# Design review: a minibinder against a Psychrobacter DUF2007 domain-containing protein

The surface that the binder covers on this target, a DUF2007 domain-containing protein from Psychrobacter, consists mainly of two helices and nearby loops. It mixes hydrophobic side chains with polar ones and lies close to an acidic C-terminal stretch.

Target sequence, possibly one domain of the full protein: MTDQVDNWHKLARYDTNMQGELHANLLRNNDITVSLQPLSAMPGMNSGIVLWVQDTDLAQAQRILDSIDTDEASLPESDDDNGGTL

Starting binder, 66 residues: SPPDYEREERLMRKVFLRYIRLIMRETGIPYNEAFRIFYRAQKTSKTAKELERKLRRIYEEYLAAQ

Predicted complex (target, then binder):
């Protein structure tokens, strides 16, 4: 494992900490090192959060995020009939 | 108590991850597929109660289709 890669890139921004933490968990389960940066410009309310990955992981992380944000739940095939039509 | 968006978000995260673990255990699908199956419910729900209702429905329909 190379935990000393110094080049970080912003991957995505989320409106809620919960979204950022879930996506960070997703990437960690794919062996991608991540860092979360809360946007704490306003006290008290929903702060956004930025998810960072290392440069060498950026393309893979993007592919993983794209794979979960597809709308295949609306497709009518056998693997695509699961829950998506209702 | 006053509205606590952080507590509600924490509850929603816990419910989401619980259903991911549950479907993986019951069906053996990989983490990424479990995440994808439940993702839209998480993205569209405003409360942990609403989220759990949607996740349970998706979970039950998925098991029935196995």
């Amino acid at each position: 494992m190379t935990d000393q890669v110094d080049n970080w890139h912003k991957l995505a921004r989320y409106d809620t900490n919960m979204q950022g933490e879930l996506h960070a968990n997703l990437l960690r389960n794919n062996d991608i090192t991540v860092s979360l940066q809360p946007l704490s410009a306003m006290p008290g309310m929903n702060s956004g959060i930025v998810l960072w990955v290392q440069d060498t992981d950026l393309a893979q992380a993007q592919r993983i995020l794209d794979s979960i944000d597809t709308d295949e739940a609306s497709l009518p095939e056998s693997d695509d009939d699961n829950g998506g039509t209702l | 108590s006053p509205p606590d968006y952080e507590r509600e978000e924490r509850l929603m995260r816990k419910v989401f991850l619980r259903y991911i673990r549950l479907i993986m255990r019951e069906t053996g699908i990989p983490y990424n597929e479990a995440f994808r199956i439940f993702y839209r419910a998480q993205k569209t729900s405003k409360t942990a109660k609403e989220l759990e209702r949607k996740l349970r429905r998706i979970y039950e329909e998925y098991l029935a289709a196995q």

The starting binder meets the target with two of its three helices. Helix 1 lies over target Met18 and Leu22, while helix 2 reaches from target Leu22 and Leu26 across to Ile68 and Asp69. All structures and binding effects here are model predictions, and experiments might show something different. Each candidate is made from the parent, meaning the best design so far, and is compared with it. Swaps always refer to the binder.

1. F16A and Y31H together give what is expected to be a much weaker binder. In the parent, Phe16 on helix 1 rests against target Leu22, and Tyr31 on helix 2 hydrogen-bonds to target Asn25 while lying against Leu26 and Asn29. The candidate cannot be placed reliably on the target. Both swaps shrink an aromatic side chain, so lost packing is a plausible cause, though their effects cannot be separated.

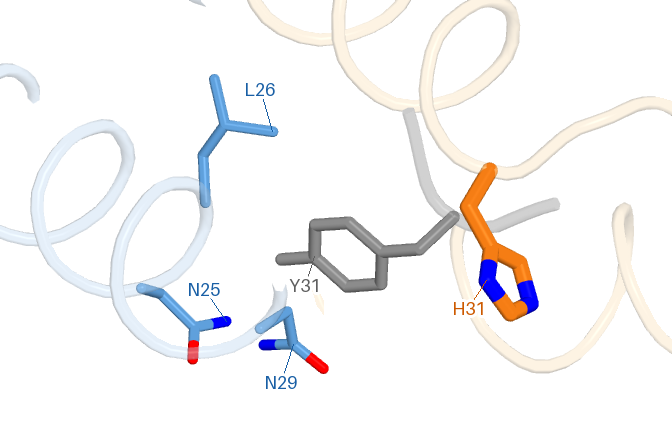
Y31H is laid onto the parent's pose, with the old side chain in gray, the new one in orange and target Asn25, Leu26 and Asn29 in blue. The close-ups each come from a single predicted structure, whose polar contacts are dashed; the description keeps to bonds found in a majority of the models.

2. With E9R and F35W, a far weaker binder is predicted. The parent's Glu9, on helix 1, touches target Thr16 and Met18, and its Phe35, on helix 2, sits among target Leu22, Leu26 and Ile68. No dependable arrangement of the complex emerges after the swaps. The reversed charge, the bulkier ring or both could be responsible.

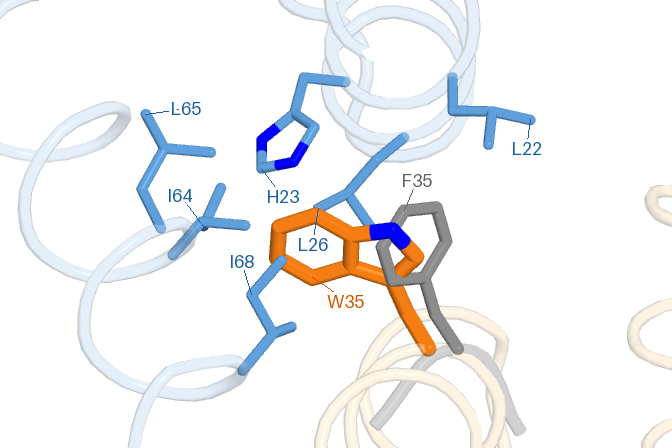
F35W is overlaid on the parent's pose among target Leu22, His23, Leu26, Ile64, Leu65 and Ile68.

3. Y39H is expected to make a stronger binder, and this candidate becomes the parent. On helix 2, Tyr39 contacts target His23, Ile68 and Asp69, whereas histidine keeps only Ile68. Meanwhile binder Phe35 gains contact with target His23. The smaller ring may let its neighbour settle more fully against the target, which would outweigh the contacts given up.

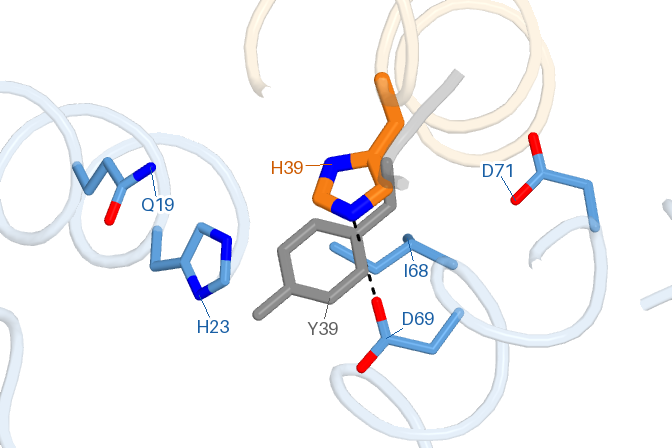
Y39H is shown with target Gln19, His23, Ile68, Asp69 and Asp71.

4. The candidate carrying Y5R and I58V is expected to be a stronger binder, so both swaps are carried forward. Neither Tyr5 on helix 1 nor Ile58 on helix 3 has a steady contact with the target. Afterwards Arg5 just grazes target Asn46, and Val58 remains out of contact. These contacts do not explain the gain or show which swap supplies it.

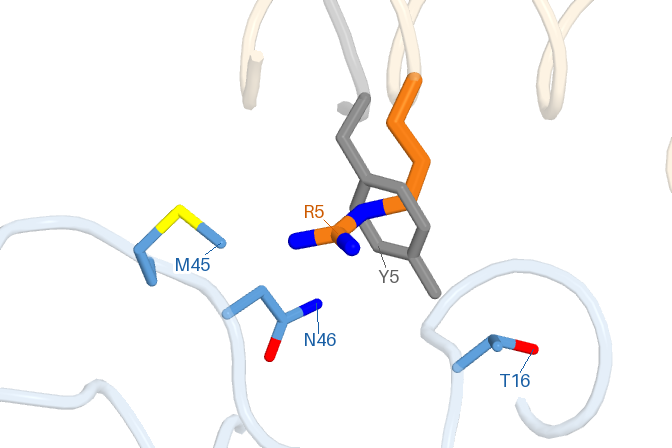
Y5R appears beside target Thr16, Met45 and Asn46.

5. R36H alone yields a much weaker predicted binder. Arg36, on the parent's helix 2, hydrogen-bonds to the backbone of target Ser67 and lies against Ile68. With histidine, the binder has no convincing position on the target. Arginine is long, flexible and suited to donating hydrogen bonds to a backbone carbonyl, and a short, mostly neutral histidine probably cannot do the same job.

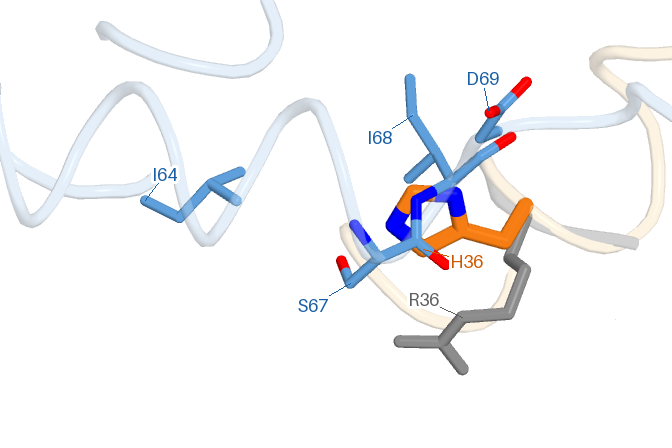
R36H is placed on the parent's pose near target Ile64, Ser67, Ile68 and Asp69.

6. Pairing Y31I with R40H, both on helix 2, is expected to give a far weaker binder. The parent's Tyr31 engages target Asn25, Leu26 and Asn29, and its Arg40 forms salt bridges with target Glu72 and Glu77. The new complex is too uncertain for contacts to be read. An aromatic ring, a hydroxyl and a positive charge disappear at once, so no single loss can be blamed.

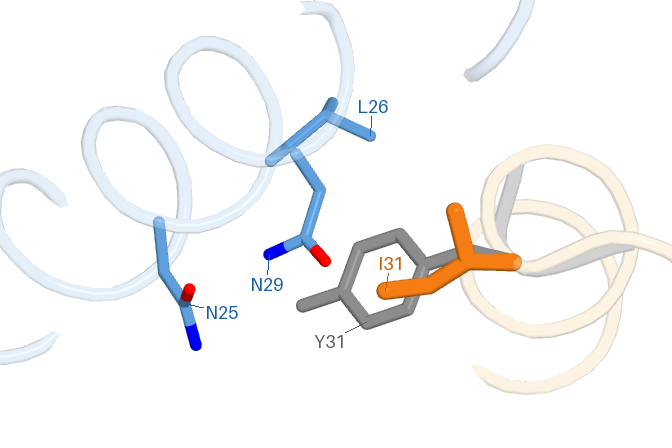
Y31I is superimposed on the parent's pose beside target Asn25, Leu26 and Asn29.

7. R13V and L17N, both on helix 1, produce what should be a stronger binder by prediction, and both enter the parent. Binder Arg13 forms a salt bridge with target Glu21 and touches Leu22; valine gives up the bridge and sits against Met18 and Leu22. Binder Leu17 rests on target Leu22, while asparagine only brushes Leu22 and Asn25. Binder Tyr31 also loses its hydrogen bond to target Asn25. Compact hydrophobic packing at position 13 may repay these losses, but neither swap is tested alone.

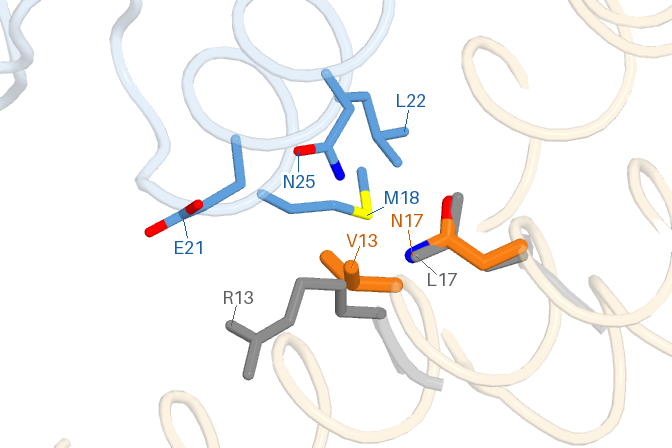
R13V and L17N are shown with target Met18, Glu21, Leu22 and Asn25.

8. After E9I, the design is expected to be a weaker binder. Binder Glu9 by now hydrogen-bonds to the backbone of target Met18 as well as lying against that residue. Isoleucine keeps the packing but cannot make the bond. Backbone NH groups near the start of a helix often lack partners, which suggests why a carboxylate suits this spot better than a hydrocarbon.

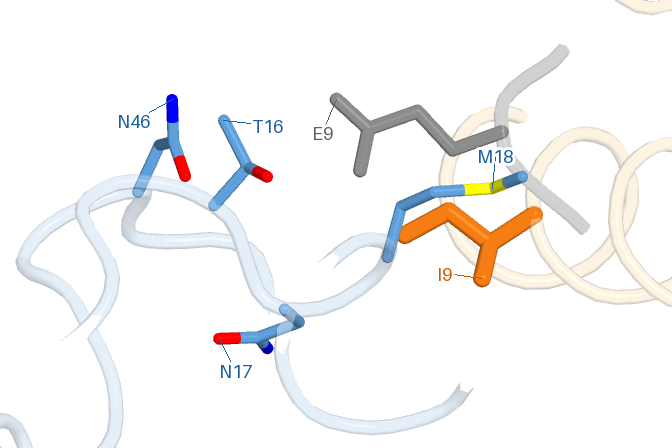
E9I is drawn with target Thr16, Asn17, Met18 and Asn46.

9. E9L with F35Y gives a weaker predicted binder. Binder Leu9 touches target Thr16 and Met18 but lacks glutamate's hydrogen bond to the backbone. Binder Tyr35 retains target Leu22, Leu26 and Ile68 and loses His23. Since losing the same bond accompanies a setback in candidate 8, position 9 could account for the result, leaving the cost of the added hydroxyl uncertain.

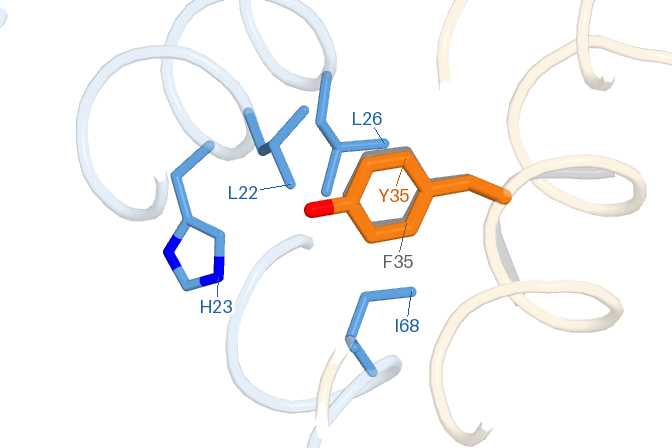
F35Y is shown among target Leu22, His23, Leu26 and Ile68.

10. For Y31L and T44W, the expectation is a much weaker binder. Binder Leu31 still meets target Leu26 and Asn29, as tyrosine does, and position 44, farther along helix 2, makes no steady contact before or after. The contacts therefore leave the drop unexplained. A flat ring may fit position 31 better than a branched chain, although an indirect effect of the tryptophan is also possible.

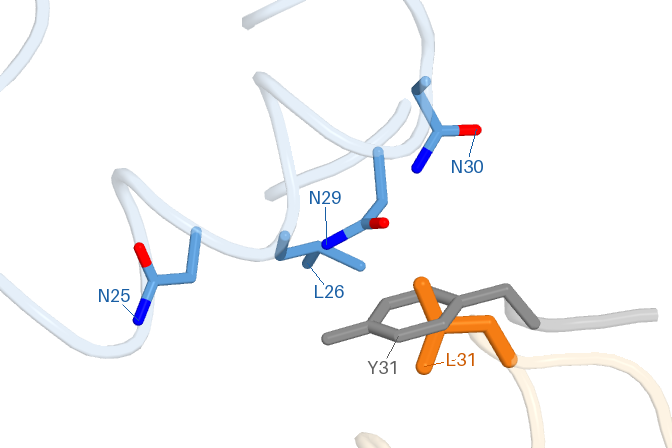
Y31L appears with target Asn25, Leu26, Asn29 and Asn30.

11. Combining F16L and K43R is predicted to leave a far weaker binder. Binder Leu16 keeps the contact with target Leu22, while the salt bridge from position 43 on helix 2 moves from target Asp69 to Glu72. Binder Glu9 also loses its bond to the target Met18 backbone. Swaps that look conservative may thus shift the binder enough to disturb a contact elsewhere.

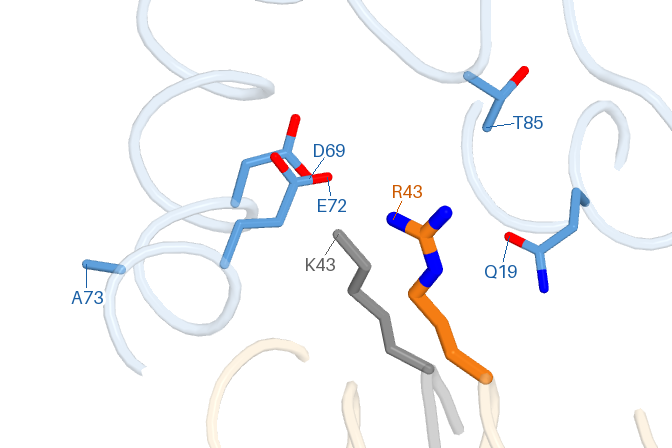
K43R is shown with target Gln19, Asp69, Glu72, Ala73 and Thr85.

12. E52D is expected to give an equally strong binder, or nearly so, and is not kept. Position 52 lies on helix 3 and has no steady target contact with either acidic side chain. Binder Arg36 stops packing against target Ile68, apparently at little cost.

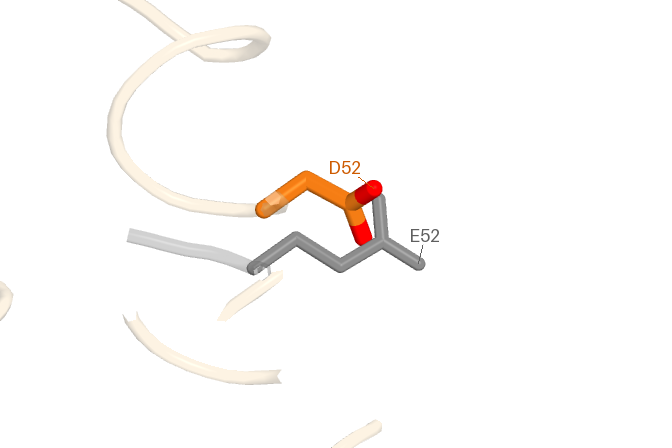
E52D is shown with no target residue close enough to draw.

13. With N17F and F35T, the candidate is expected to be a much weaker binder. The parent's Asn17 only skims target Leu22 and Asn25, whereas its Phe35 contacts target Leu22, His23, Leu26 and Ile68. No trustworthy bound arrangement is found. Threonine seems too small to span both target helices as the ring does, though new bulk at position 17 could contribute.

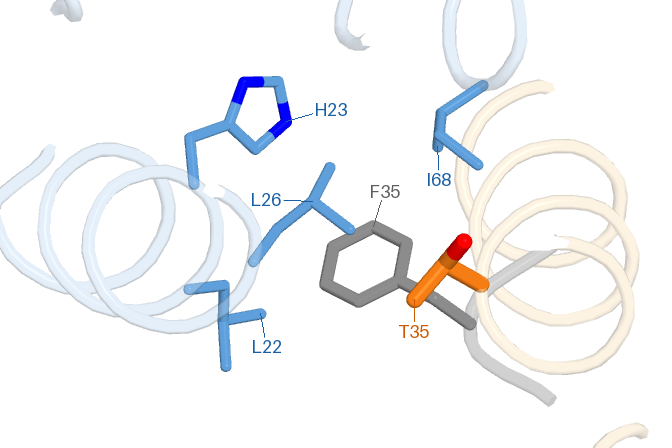
F35T is laid onto the parent's pose among target Leu22, His23, Leu26 and Ile68.

14. F16I plus K43Y makes a far weaker binder in the model. Binder Ile16 still touches target Leu22, but Tyr43 trades the salt bridge to target Asp69 for glancing contact with Gln19 and His23. Binder Pro2, Glu6 and Gln42 pick up target Met45, Pro43 and Met18, respectively, while binder Glu9 loses its backbone bond to Met18. The added contacts may reflect a shifted, poorer fit.

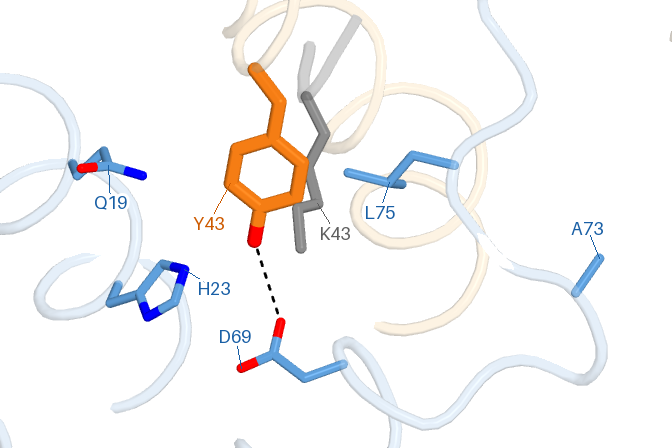
K43Y is drawn beside target Gln19, His23, Asp69, Ala73 and Leu75.

15. E61R leaves predicted binding strength about unchanged, and the parent stays. Glu61 on helix 3 has no steady target contact, and arginine only just reaches target Ser78, Asp79 and Asp80. A positive charge complements this acidic stretch, but such light contact with a possibly mobile segment seems to add little.

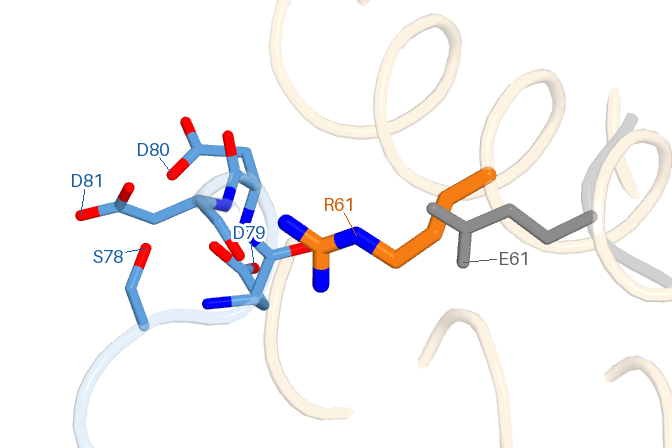
E61R appears near target Ser78, Asp79, Asp80 and Asp81.

16. M12V and Y31N are together expected to give a much weaker binder. In the parent, Met12 on helix 1 lies against target Met18, and Tyr31 covers target Leu26 and Asn29. The candidate's placement is unreliable. Both replacements are shorter and may fail to reach their partners; the result fits the other Tyr31 swaps without isolating that position.

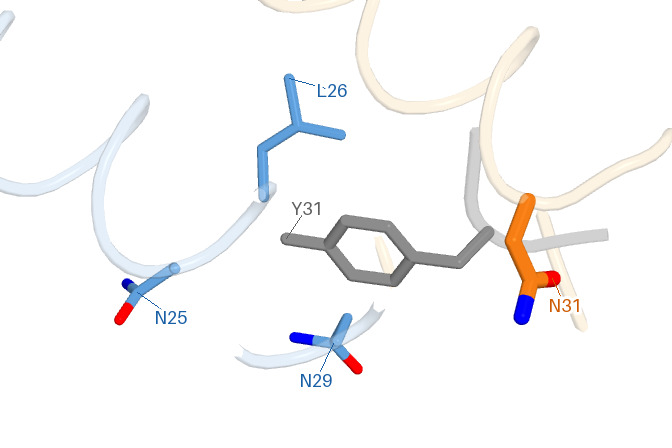
Y31N is overlaid on the parent's pose next to target Asn25, Leu26 and Asn29.

17. R40N with Q42A, both on helix 2, is expected to be a stronger binder and becomes the parent. Binder Arg40 has a salt bridge, here to target Asp71, while asparagine makes no steady contact. Binder Gln42 touches target Leu22, whereas Ala42 hydrogen-bonds through its own backbone to target Gln19. A small side chain may allow the helix a closer approach, although the gain belongs to the pair.

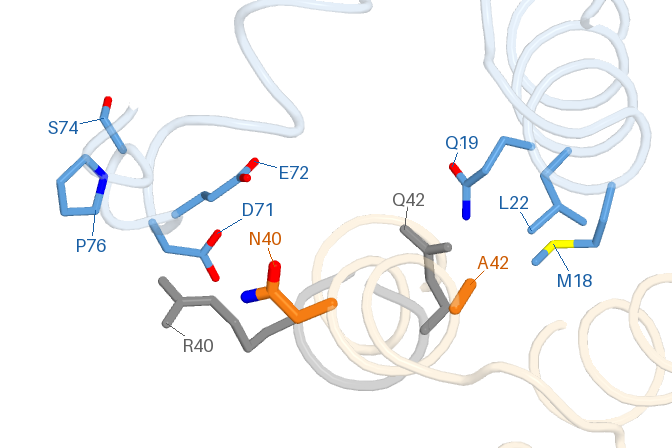
Q42A and R40N are shown with target Met18, Gln19, Leu22, Asp71, Glu72, Ser74 and Pro76.

18. From F16L and R36K comes a far weaker predicted binder. Binder Leu16 stays on target Leu22, and Lys36 lies against target Ile68 without arginine's bond to the Ser67 backbone. Hydrogen bonds also disappear between binder Glu9 and the target Asn17 backbone, and between binder Ala42 and target Gln19. Positive charge alone may not suffice at position 36, but F16L also figures in candidate 11 and could explain much of the loss.

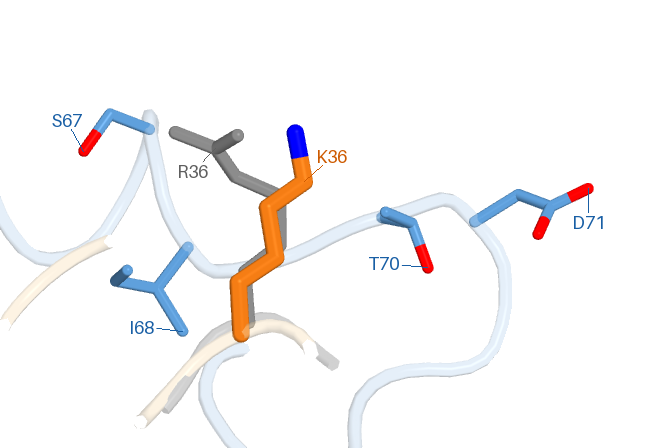
R36K is drawn with target Ser67, Ile68, Thr70 and Asp71.

19. V13I and H39I give a binder of about the same expected strength, and neither is kept. Binder Ile13 adds target Glu21 to valine's contacts with Met18 and Leu22. Binder His39 touches target Ile68 and bonds to its backbone, while Ile39 rests on target His23 instead. Binder Glu9 loses its bond to the target Asn17 backbone. New packing may roughly balance the lost hydrogen bonds.

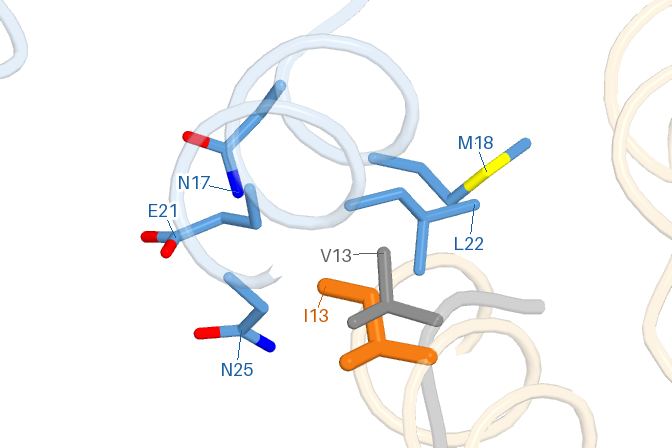
V13I is shown beside target Asn17, Met18, Glu21, Leu22 and Asn25.

The best design overall is candidate 17, which carries Y5R, R13V, L17N, Y39H, R40N, Q42A and I58V. It is expected to be a much stronger binder than the starting design, and its interface is predicted with confidence.

Final binder: SPPDREREERLMVKVFNRYIRLIMRETGIPYNEAFRIFHNAAKTSKTAKELERKLRRVYEEYLAAQ

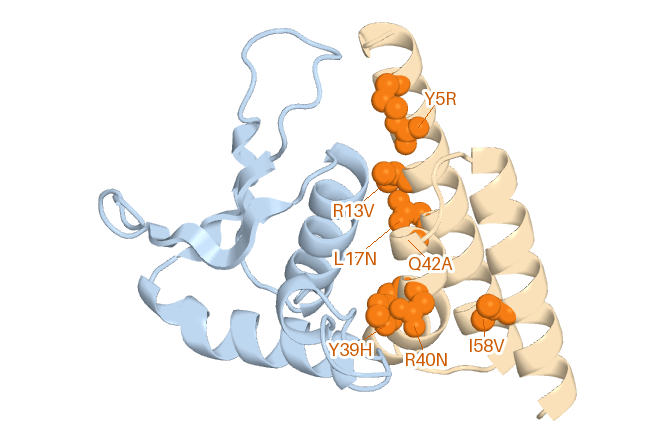
The whole final complex has the target in pale blue, the binder in pale orange and the side chains that differ from the start as orange spheres.

The predictions favor a binder that covers target Met18, Leu22, Leu26 and Ile68 with hydrophobic side chains. On binder helix 1, Met12, Val13 and Phe16 cover the first two. On helix 2, Phe35 spans both target helices, and Tyr31 lies over target Leu26 and Asn29. The three aromatics are best retained: every candidate replacing one is predicted to be weaker, though each also carries a second swap.

Around this core, the predictions favor hydrogen bonds to the target's backbone. Single swaps support glutamate at binder position 9, which reaches target Asn17 and Met18, and arginine at 36, which reaches target Ser67. Binder His39, bonded to target Ile68, is preferred over tyrosine, although isoleucine is tolerated there alongside V13I. Binder Asn32 bonds to target Asn30 but is never varied, and a small residue at binder position 42 appears to suit the approach to target Gln19.

The changes to avoid, on these predictions, are shrinking the aromatics, making position 9 hydrophobic and shortening Arg36. Salt bridges from binder positions 13 and 40 appear dispensable, and reaching toward the acidic tail from position 61 brings no clear predicted gain.